Shaping a nanobody against a Fusobacterium Hint domain protein

The target is a Hint domain-containing protein from Fusobacterium. Its site consists mostly of strands, with nearby loops, and mixes arginines with hydrophobic side chains.

Target sequence: MCLEENTRIFMADGSQKPIREIRIGEEVMSDSGKTQRVMNVWQGREEHMMCIELKNGSKITLTKNHPVKTVSEVKKADEINEDDEILVAYGEKYKIASISCIEYNGRVYNLDISGNFMIAEGIAVGDFGIQNRR

Starting nanobody: QLQLVETGGGLVKPGGSLRLSCVVSGFTGSFFYSAWVRQAPGKELEWVSDIDEETGRTYYADSVKGRFTISTDNAKNTLYLQMSSLKPEDTAVYYCARNPGDGEPGPSYWGQGTQVTVSS

Predicted complex (target, then binder):
């Protein structure tokens, strides 16, 4: 459950940073608008990833098993279909424009945050510590 | 199996120096990310420094830049933190956190911590 290394994370101070630059103890924005602390950092490598693009132009590149918050439920990225709407921020939602699989072969990251969801590329996605239904 | 143990903490006067070591056991592979993180009494965890072991690039919190140096000894797979010009504000338990990295994505492994106390 990881994100592409350059994925922009919404920080508590209103800035955005590539996930590869985020450190333990920093504060990131949650999907509820509250701040939450980074408790740990996950790193690794992946050869294949998914790219999900929303109708508002937002794009996120993530592993197939990464939790994404949809209007109906939290789904793994590979369980999302064209009929789903993706939650961003407090109840904003957008339809899927495209879903693709890509060759990546690079570094991937996730965070363990005090909450369960962070904002990545404007999209509410799960952290590593989320107790999702696998 | 993989265990990290911090050593080198202790009591030191302001302006003094210490070198912390993070010794690895139960693992002979490589790390690609290593960090020092500290926790002062009653405070949240604070990142101090890290090193990208694939590129050799090092990074420091503003509070320690110019005073602390992170390094590795690849032959012994040991991580170091050289601390100089120590201040009372540096008093904390110091943890090493290292990520073996290759293959499966995973959390960093943590040591038990070593106490550093800077006091006159």
């Amino acid at each position: 459950m990881c994100l592409e290394e350059n994925t922009r994370i919404f920080m508590a101070d209103g800035s955005q940073k590539p996930i590869r630059e985020i450190r333990i103890g920093e504060e990131v924005m949650s999907d509820s608008g509250k701040t939450q602390r980074v408790m740990n950092v996950w790193q690794g490598r992946e050869e294949h990833m998914m790219c999900i693009e929303l109708k508002n132009g937002s794009k996120i590149t993530l592993t197939k098993n990464h939790p994404v918050k949809t209007v109906s439920e939290v789904k793994k990225a590979d369980e999302i279909n064209e009929d789903d709407e993706i939650l961003v921020a407090y109840g904003e939602k957008y339809k899927i424009a495209s879903i693709s699989c890509i060759e990546y072969n690079g570094r991937v990251y996730n965070l363990d945050i005090s909450g369960n969801f962070m904002i990545a590329e404007g999209i509410a996605v799960g952290d590593f510590g989320i107790q999702n239904r696998r | 199996q993989l265990q990290l143990v911090e050593t080198g903490g202790g009591l030191v006067k302001p302006g003094g120096s210490l070198r912390l070591s993070c010794v690895v056991s139960g693992f002979t592979g490589s790390f690609f990310y290593s960090a020092w993180v500290r926790q002062a009494p009653g405070k949240e965890l604070e990142w101090v420094s890290d090193i990208d072991e694939e590129t050799g690039r090092t990074y420091y919190a503003d509070s320690v830049k110019g005073r602390f140096t992170i390094s590795t000894d690849n032959a012994k797979n040991t991580l170091y933190l050289q601390m100089s010009s120590l201040k009372p504000e540096d008093t904390a338990v110091y943890y090493c956190a290292r990520n073996p990295g290759d293959g499966e994505p995973g959390p960093s492994y943590w040591g038990q911590g070593t106490q550093v106390t800077v006091s006159s």

All structures and outcomes here are computed predictions, untested by experiment. Numbering runs sequentially along each chain rather than by an antibody scheme. Each round mutates the template, meaning the best nanobody so far.

1. Problem: Binder Y33, in CDR1, rests against target Q43. Does Y33L enhance predicted binding? Solution: No, it reduces it. Leucine finds no steady partner, and binder L45 loses its backbone hydrogen bond to target R37, although binder N99 gains one to target V41. A purely hydrophobic side chain may be a poor match for the polar Q43.

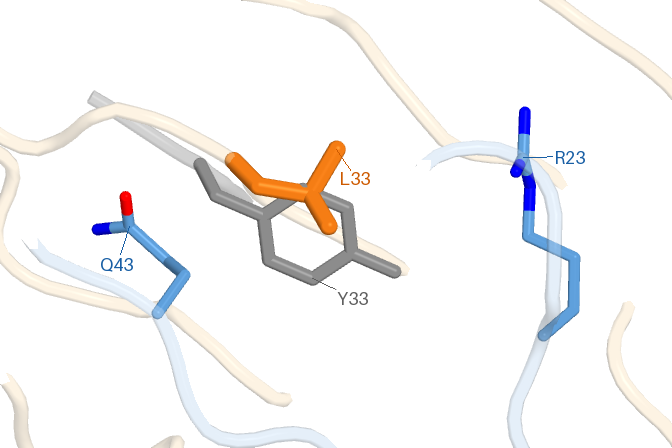
Y33L near target R23 and Q43, with the old side chain gray, the new one orange and target residues blue. Throughout, dashed lines are the polar contacts of just the one model drawn; a bond that most other predictions lack is treated as absent in the text.

2. Problem: Binder F32 lies against target Q43, G44 and R107. In CDR3, G101 has no steady contact, and P105 meets target C2 and G44. Would F32T, G101T and P105Y together be an upgrade? Solution: No, a large predicted downgrade. The nanobody cannot be placed reliably, so contacts cannot tell us which mutation is responsible.

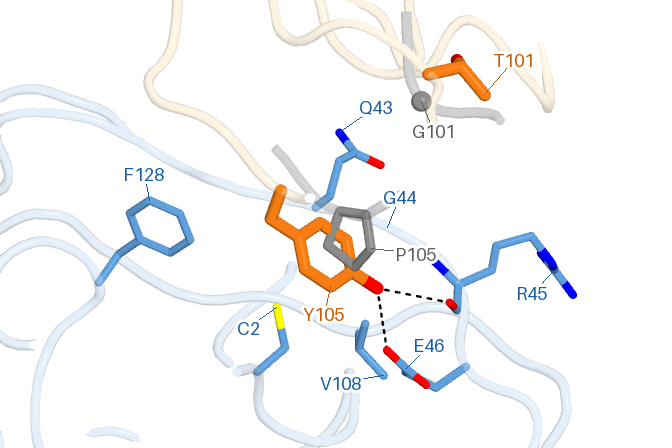
P105Y and G101T, with target residues including C2, G44 and R45.

3. Problem: Binder P107, in CDR3, sits against target W42. Tighter or looser binding after P107V? Solution: Much looser, as modelled, with no dependable bound arrangement. Proline probably both fits the tryptophan ring and holds the loop in shape.

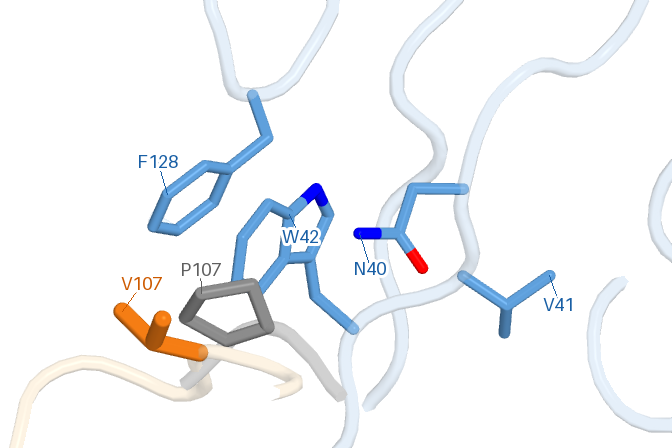
P107V beside target N40, V41, W42 and F128.

4. Problem: Binder F32 contacts target Q43, G44 and R107, and binder P107 contacts target W42. What are F32D and P107K likely to do to binding? Solution: Likely diminish it greatly. No convincing complex emerges. Losing the proline may be enough, given round 3, though both mutations put charge where a nonpolar ring was.

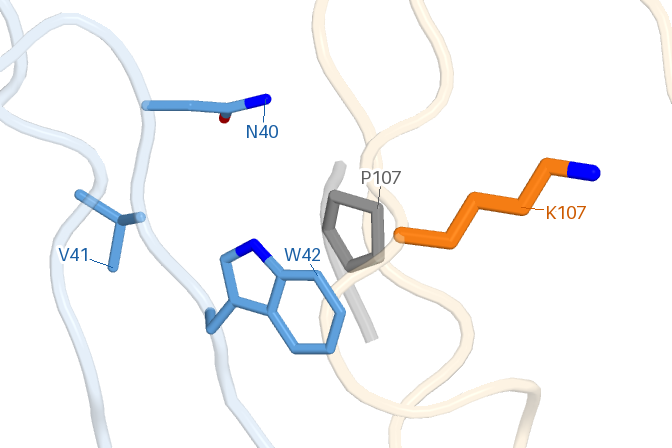
P107K laid onto the template's pose, near target N40, V41 and W42.

5. Problem: Binder F32 touches target Q43, G44 and R107, while G106 in CDR3 hydrogen-bonds to target Q43, backbone to backbone. Are F32L and G106Q expected to increase affinity? Solution: Yes, an increase is expected, and this becomes the template. Both positions keep their contacts. Binder N99 gains a hydrogen bond to the target's V41 backbone, while binder L45 loses its bond to target R37. Leucine seems sufficient for the packing, but this round cannot divide the credit.

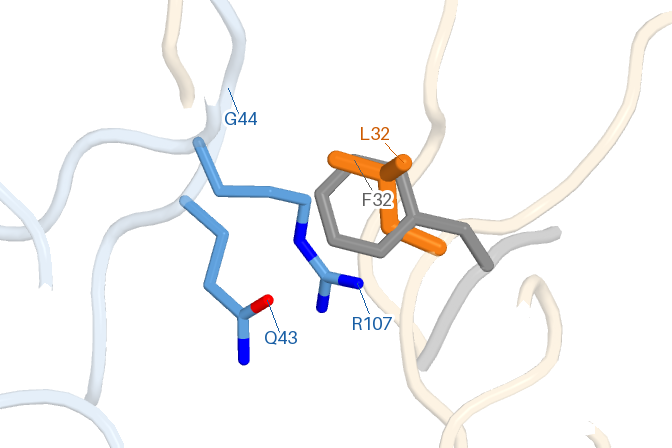
F32L beside target Q43, G44 and R107.

6. Problem: Binder P105 now nestles among target C2, G44, E46 and V108, with binder P107 on target W42. What is the expected outcome of P105Y and P107R? Solution: Probably much diminished binding. The nanobody's placement becomes uncertain. Exchanging both prolines for large side chains may crowd the site and loosen CDR3.

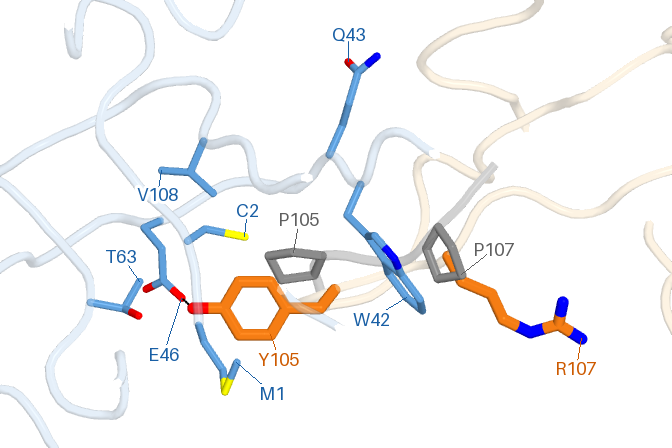
P105Y and P107R, with target residues including C2, W42, E46 and V108.

7. Problem: Binder L32 meets target Q43, G44 and R107, binder P107 meets target W42, and binder S108 hydrogen-bonds to the target's V41 backbone. Do L32F, P107L and S108A enhance predicted binding? Solution: No, they reduce it sharply. F32 and A108 have no steady contacts, and L107 moves to target I24. Binder P105 shifts from target C2 to W42, and binder Q106 loses its backbone bond to target Q43. CDR3 appears to slip along the strand, plausibly for want of P107.

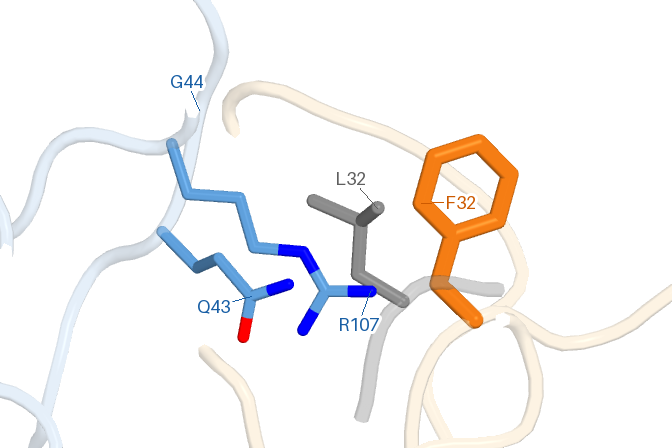
L32F beside target Q43, G44 and R107.

8. Problem: Binder Y33 leans on target Q43. Suppose we swap in Y33F: is that an upgrade? Solution: No, a predicted downgrade. The ring still meets Q43, but binder L32 leaves target G44, and binder W110 loses a hydrogen bond to target N40. Only the hydroxyl is removed, which suggests that a polar group is useful here.

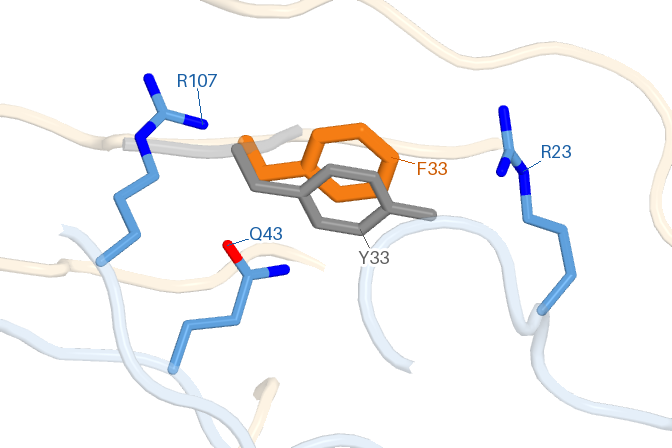
Y33F near target R23, Q43 and R107.

9. Problem: Binder S108, in CDR3, bonds to the target's V41 backbone through both its backbone and its side chain. Tighter or looser after S108H? Solution: Tighter, by prediction, and H108 joins the template. Histidine keeps those bonds and also presses against V41. Binder G103 gains a backbone bond to target R45, although binder L32 loses its packing with target Q43 and G44, as does binder Y33 with Q43. The likely advantage is a ring that can both pack and hydrogen-bond.

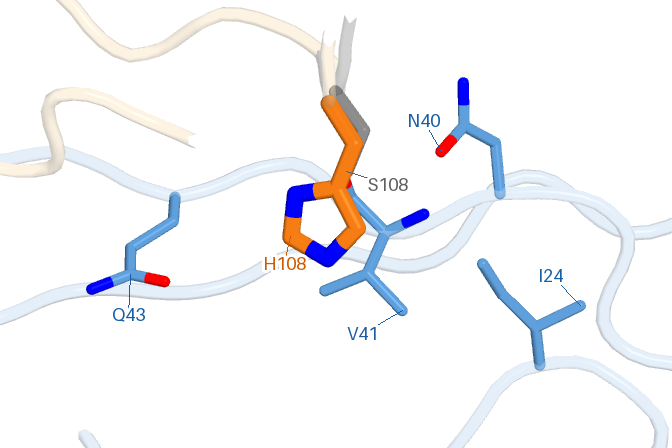
S108H among target I24, N40, V41 and Q43.

10. Problem: Binder P105 touches target C2 and G44, while binder Q106 and H108 pair with the backbones of target Q43 and V41. What are P105T, Q106M and H108L likely to do to binding? Solution: Likely diminish it greatly. T105 meets target C2, W42 and Q43, and M106 keeps its pairing. L108 also stays paired, touching target I24 and V41 and bonding through its backbone to N40. However, histidine's side-chain bond disappears, as do the bonds from binder G103 and W110 to target R45 and N40. Extra packing apparently cannot repay these losses.

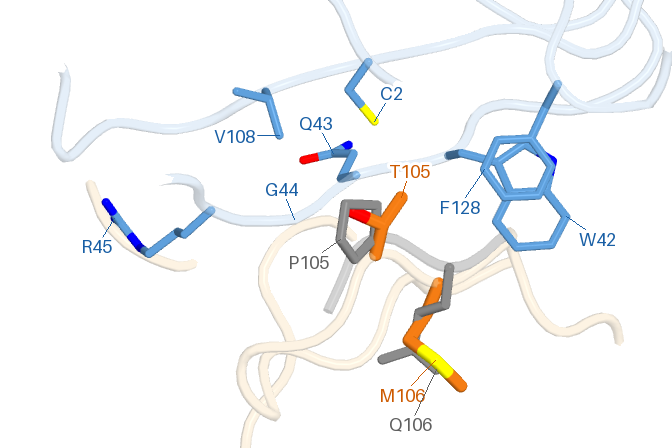
P105T and Q106M, with target residues including C2, W42 and Q43.

11. Problem: Binder Q106 pairs with the backbone of target Q43. Is Q106G expected to increase affinity? Solution: No; a decrease is expected. The pairing survives, but binder G103 and W110 lose their bonds to target R45 and N40. Binder Y33 regains target Q43, and binder E54 forms a salt bridge with target R45. In this template, glycine may leave the loop too flexible.

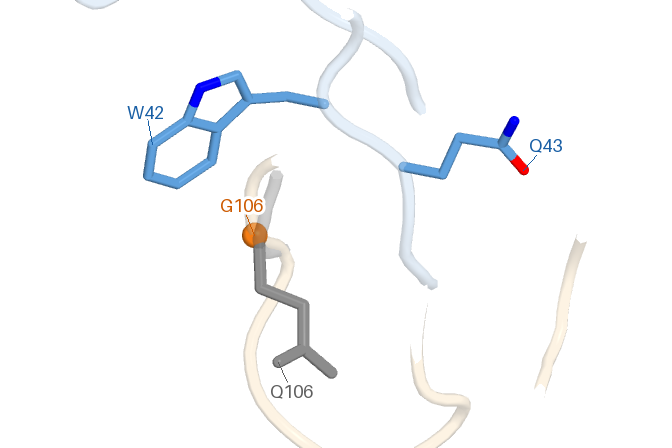
Q106G beside target W42 and Q43.

12. Problem: Binder Y33 now only grazes target Q43. What is the expected outcome of Y33T? Solution: Probably about unchanged binding, so the template stays. Threonine hydrogen-bonds to Q43, binder E54 bridges to target R45, and binder H108 reaches target I24. Binder L45 leaves I24, and binder W110 loses its bond to target N40. Gains and losses seem to cancel.

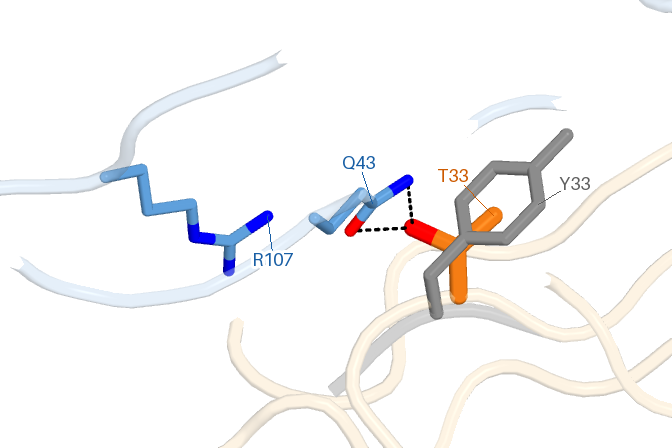
Y33T beside target Q43 and R107.

13. Problem: Binder G101 brushes target Q43, G44 and R45. Does G101H enhance predicted binding? Solution: No, it reduces it severely. Histidine merely skims R45. Binder G103 and W110 lose their hydrogen bonds and binder V37 leaves target I24, although CDR1 regains target Q43 and binder E54 bridges to R45. The loop may need glycine's small size or backbone freedom here.

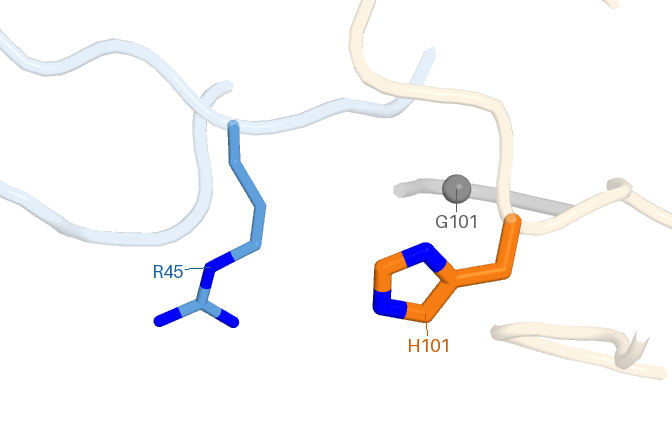
G101H near target R45, with the old binder laid onto the new pose.

14. Problem: Binder Y59 (CDR2) and D102 (CDR3) lightly touch target R23 and R45, respectively, and binder P107 rests on target W42. Would Y59E, D102Y and P107W be an upgrade? Solution: No, a steep predicted downgrade, without a trustworthy bound structure. Replacing P107 is again the leading suspect, though the other mutations may contribute.

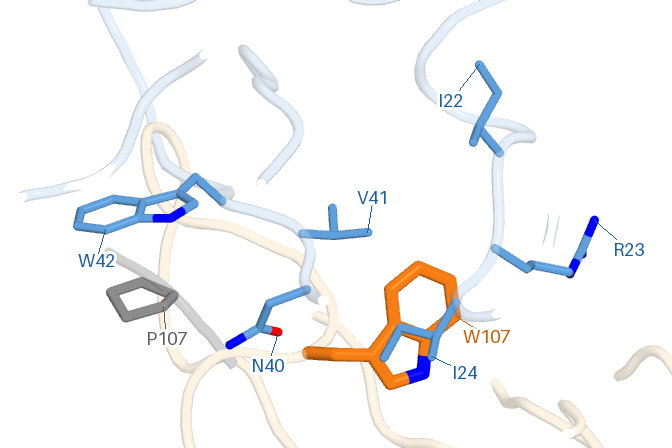
P107W laid onto the template's pose, with target residues including I24, V41 and W42.

15. Problem: Binder Y33 grazes target Q43, binder Q106 pairs with that residue's backbone, and binder H108 bonds to and packs against target V41. Tighter or looser after Y33T, Q106G and H108P? Solution: Tighter, as computed, and all three enter the template. T33 hydrogen-bonds to target Q43 and R107, G106 keeps the pairing, and P108 trades V41 for packing against target N40. Binder L32 gains target G44 and R45. In the framework, L45 regains its backbone bond to target R37, E44 loses its salt bridge there, and V37 and L45 leave target I24. Alone, Y33T is neutral and Q106G unfavorable, so proline may help by stiffening the loop, but its effect is never isolated.

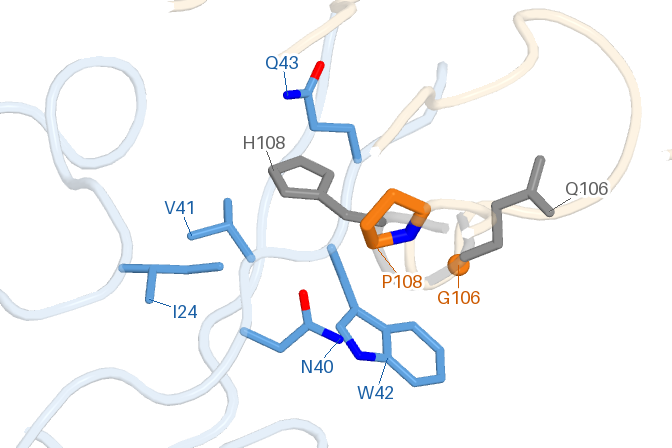
H108P and Q106G, with target residues including N40, V41 and Q43.

16. Problem: Binder T33 hydrogen-bonds to target Q43 and R107. What is T33I likely to do to binding? Solution: Likely diminish it. Isoleucine touches Q43 without those bonds, and binder L32 loses target R107. Both side chains branch near the backbone, so the missing hydroxyl is the probable cause, consistent with rounds 1 and 8.

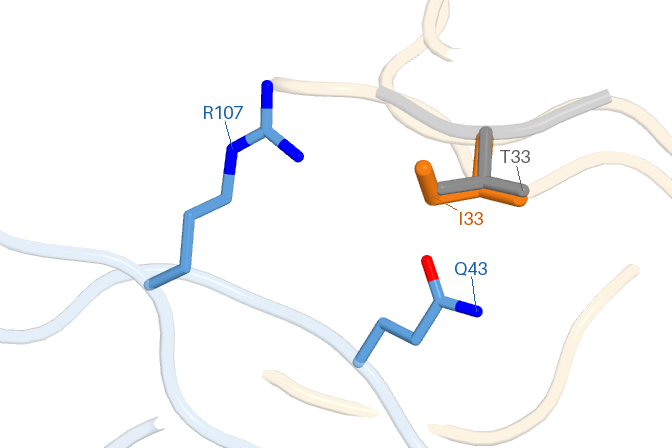
T33I beside target Q43 and R107.

17. Problem: In CDR2, D52 forms a salt bridge with target R107, E54 bridges to target R45 and R107, and Y59 skims target R23. Are D52T, E54P and Y59L expected to increase affinity? Solution: No; a large decrease is expected. No reliable docking remains. Removing the acids that face the arginines is the likeliest reason, though proline could also distort CDR2.

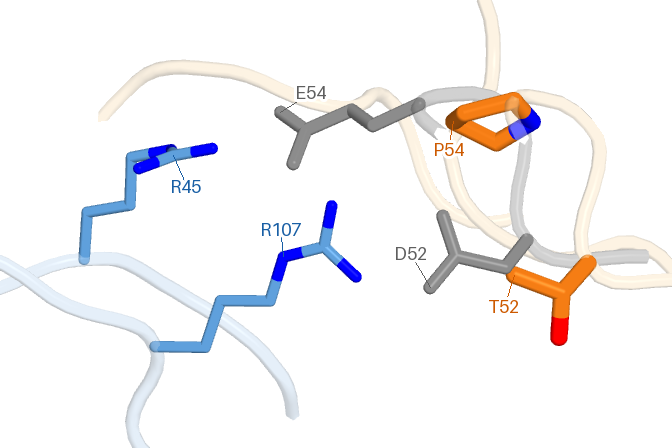
E54P and D52T near target R45 and R107.

The best design comes from round 15. It carries F32L, Y33T and S108P relative to the start, and is predicted to bind far better.

Final nanobody: QLQLVETGGGLVKPGGSLRLSCVVSGFTGSFLTSAWVRQAPGKELEWVSDIDEETGRTYYADSVKGRFTISTDNAKNTLYLQMSSLKPEDTAVYYCARNPGDGEPGPPYWGQGTQVTVSS

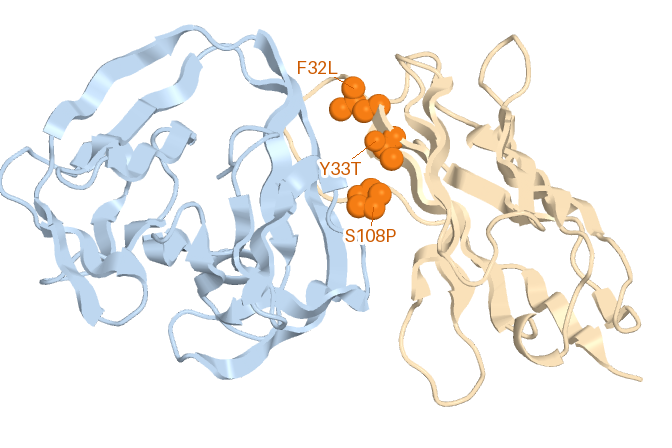
The final complex, with the target pale blue, the binder pale orange and side chains that differ from the start as orange spheres.

What, then, does this target want? The predictions favor a CDR3 lying closely along the target strand from N40 to G44. Binder P105 fits among target C2, G44, E46 and V108, binder P107 rests on target W42, and the backbone between them bonds to target Q43. At binder positions 106 and 108, glutamine suits histidine, while glycine with proline does best in the company of T33.

Around that core, the predictions favor hydrophobic packing at binder position 32, a hydroxyl at 33, and acids at 50, 52 and 54 facing target R23, R45 and R107. The framework contributes too, with W47 on target R23, W110 on target I24, and E44 and L45 at target R37.

They argue against replacing binder P107, enlarging G101 to histidine, or putting a purely hydrophobic side chain at 33. Changing P105 or removing the CDR2 acids at 52 and 54 also looks costly, though that evidence comes only from combined mutations.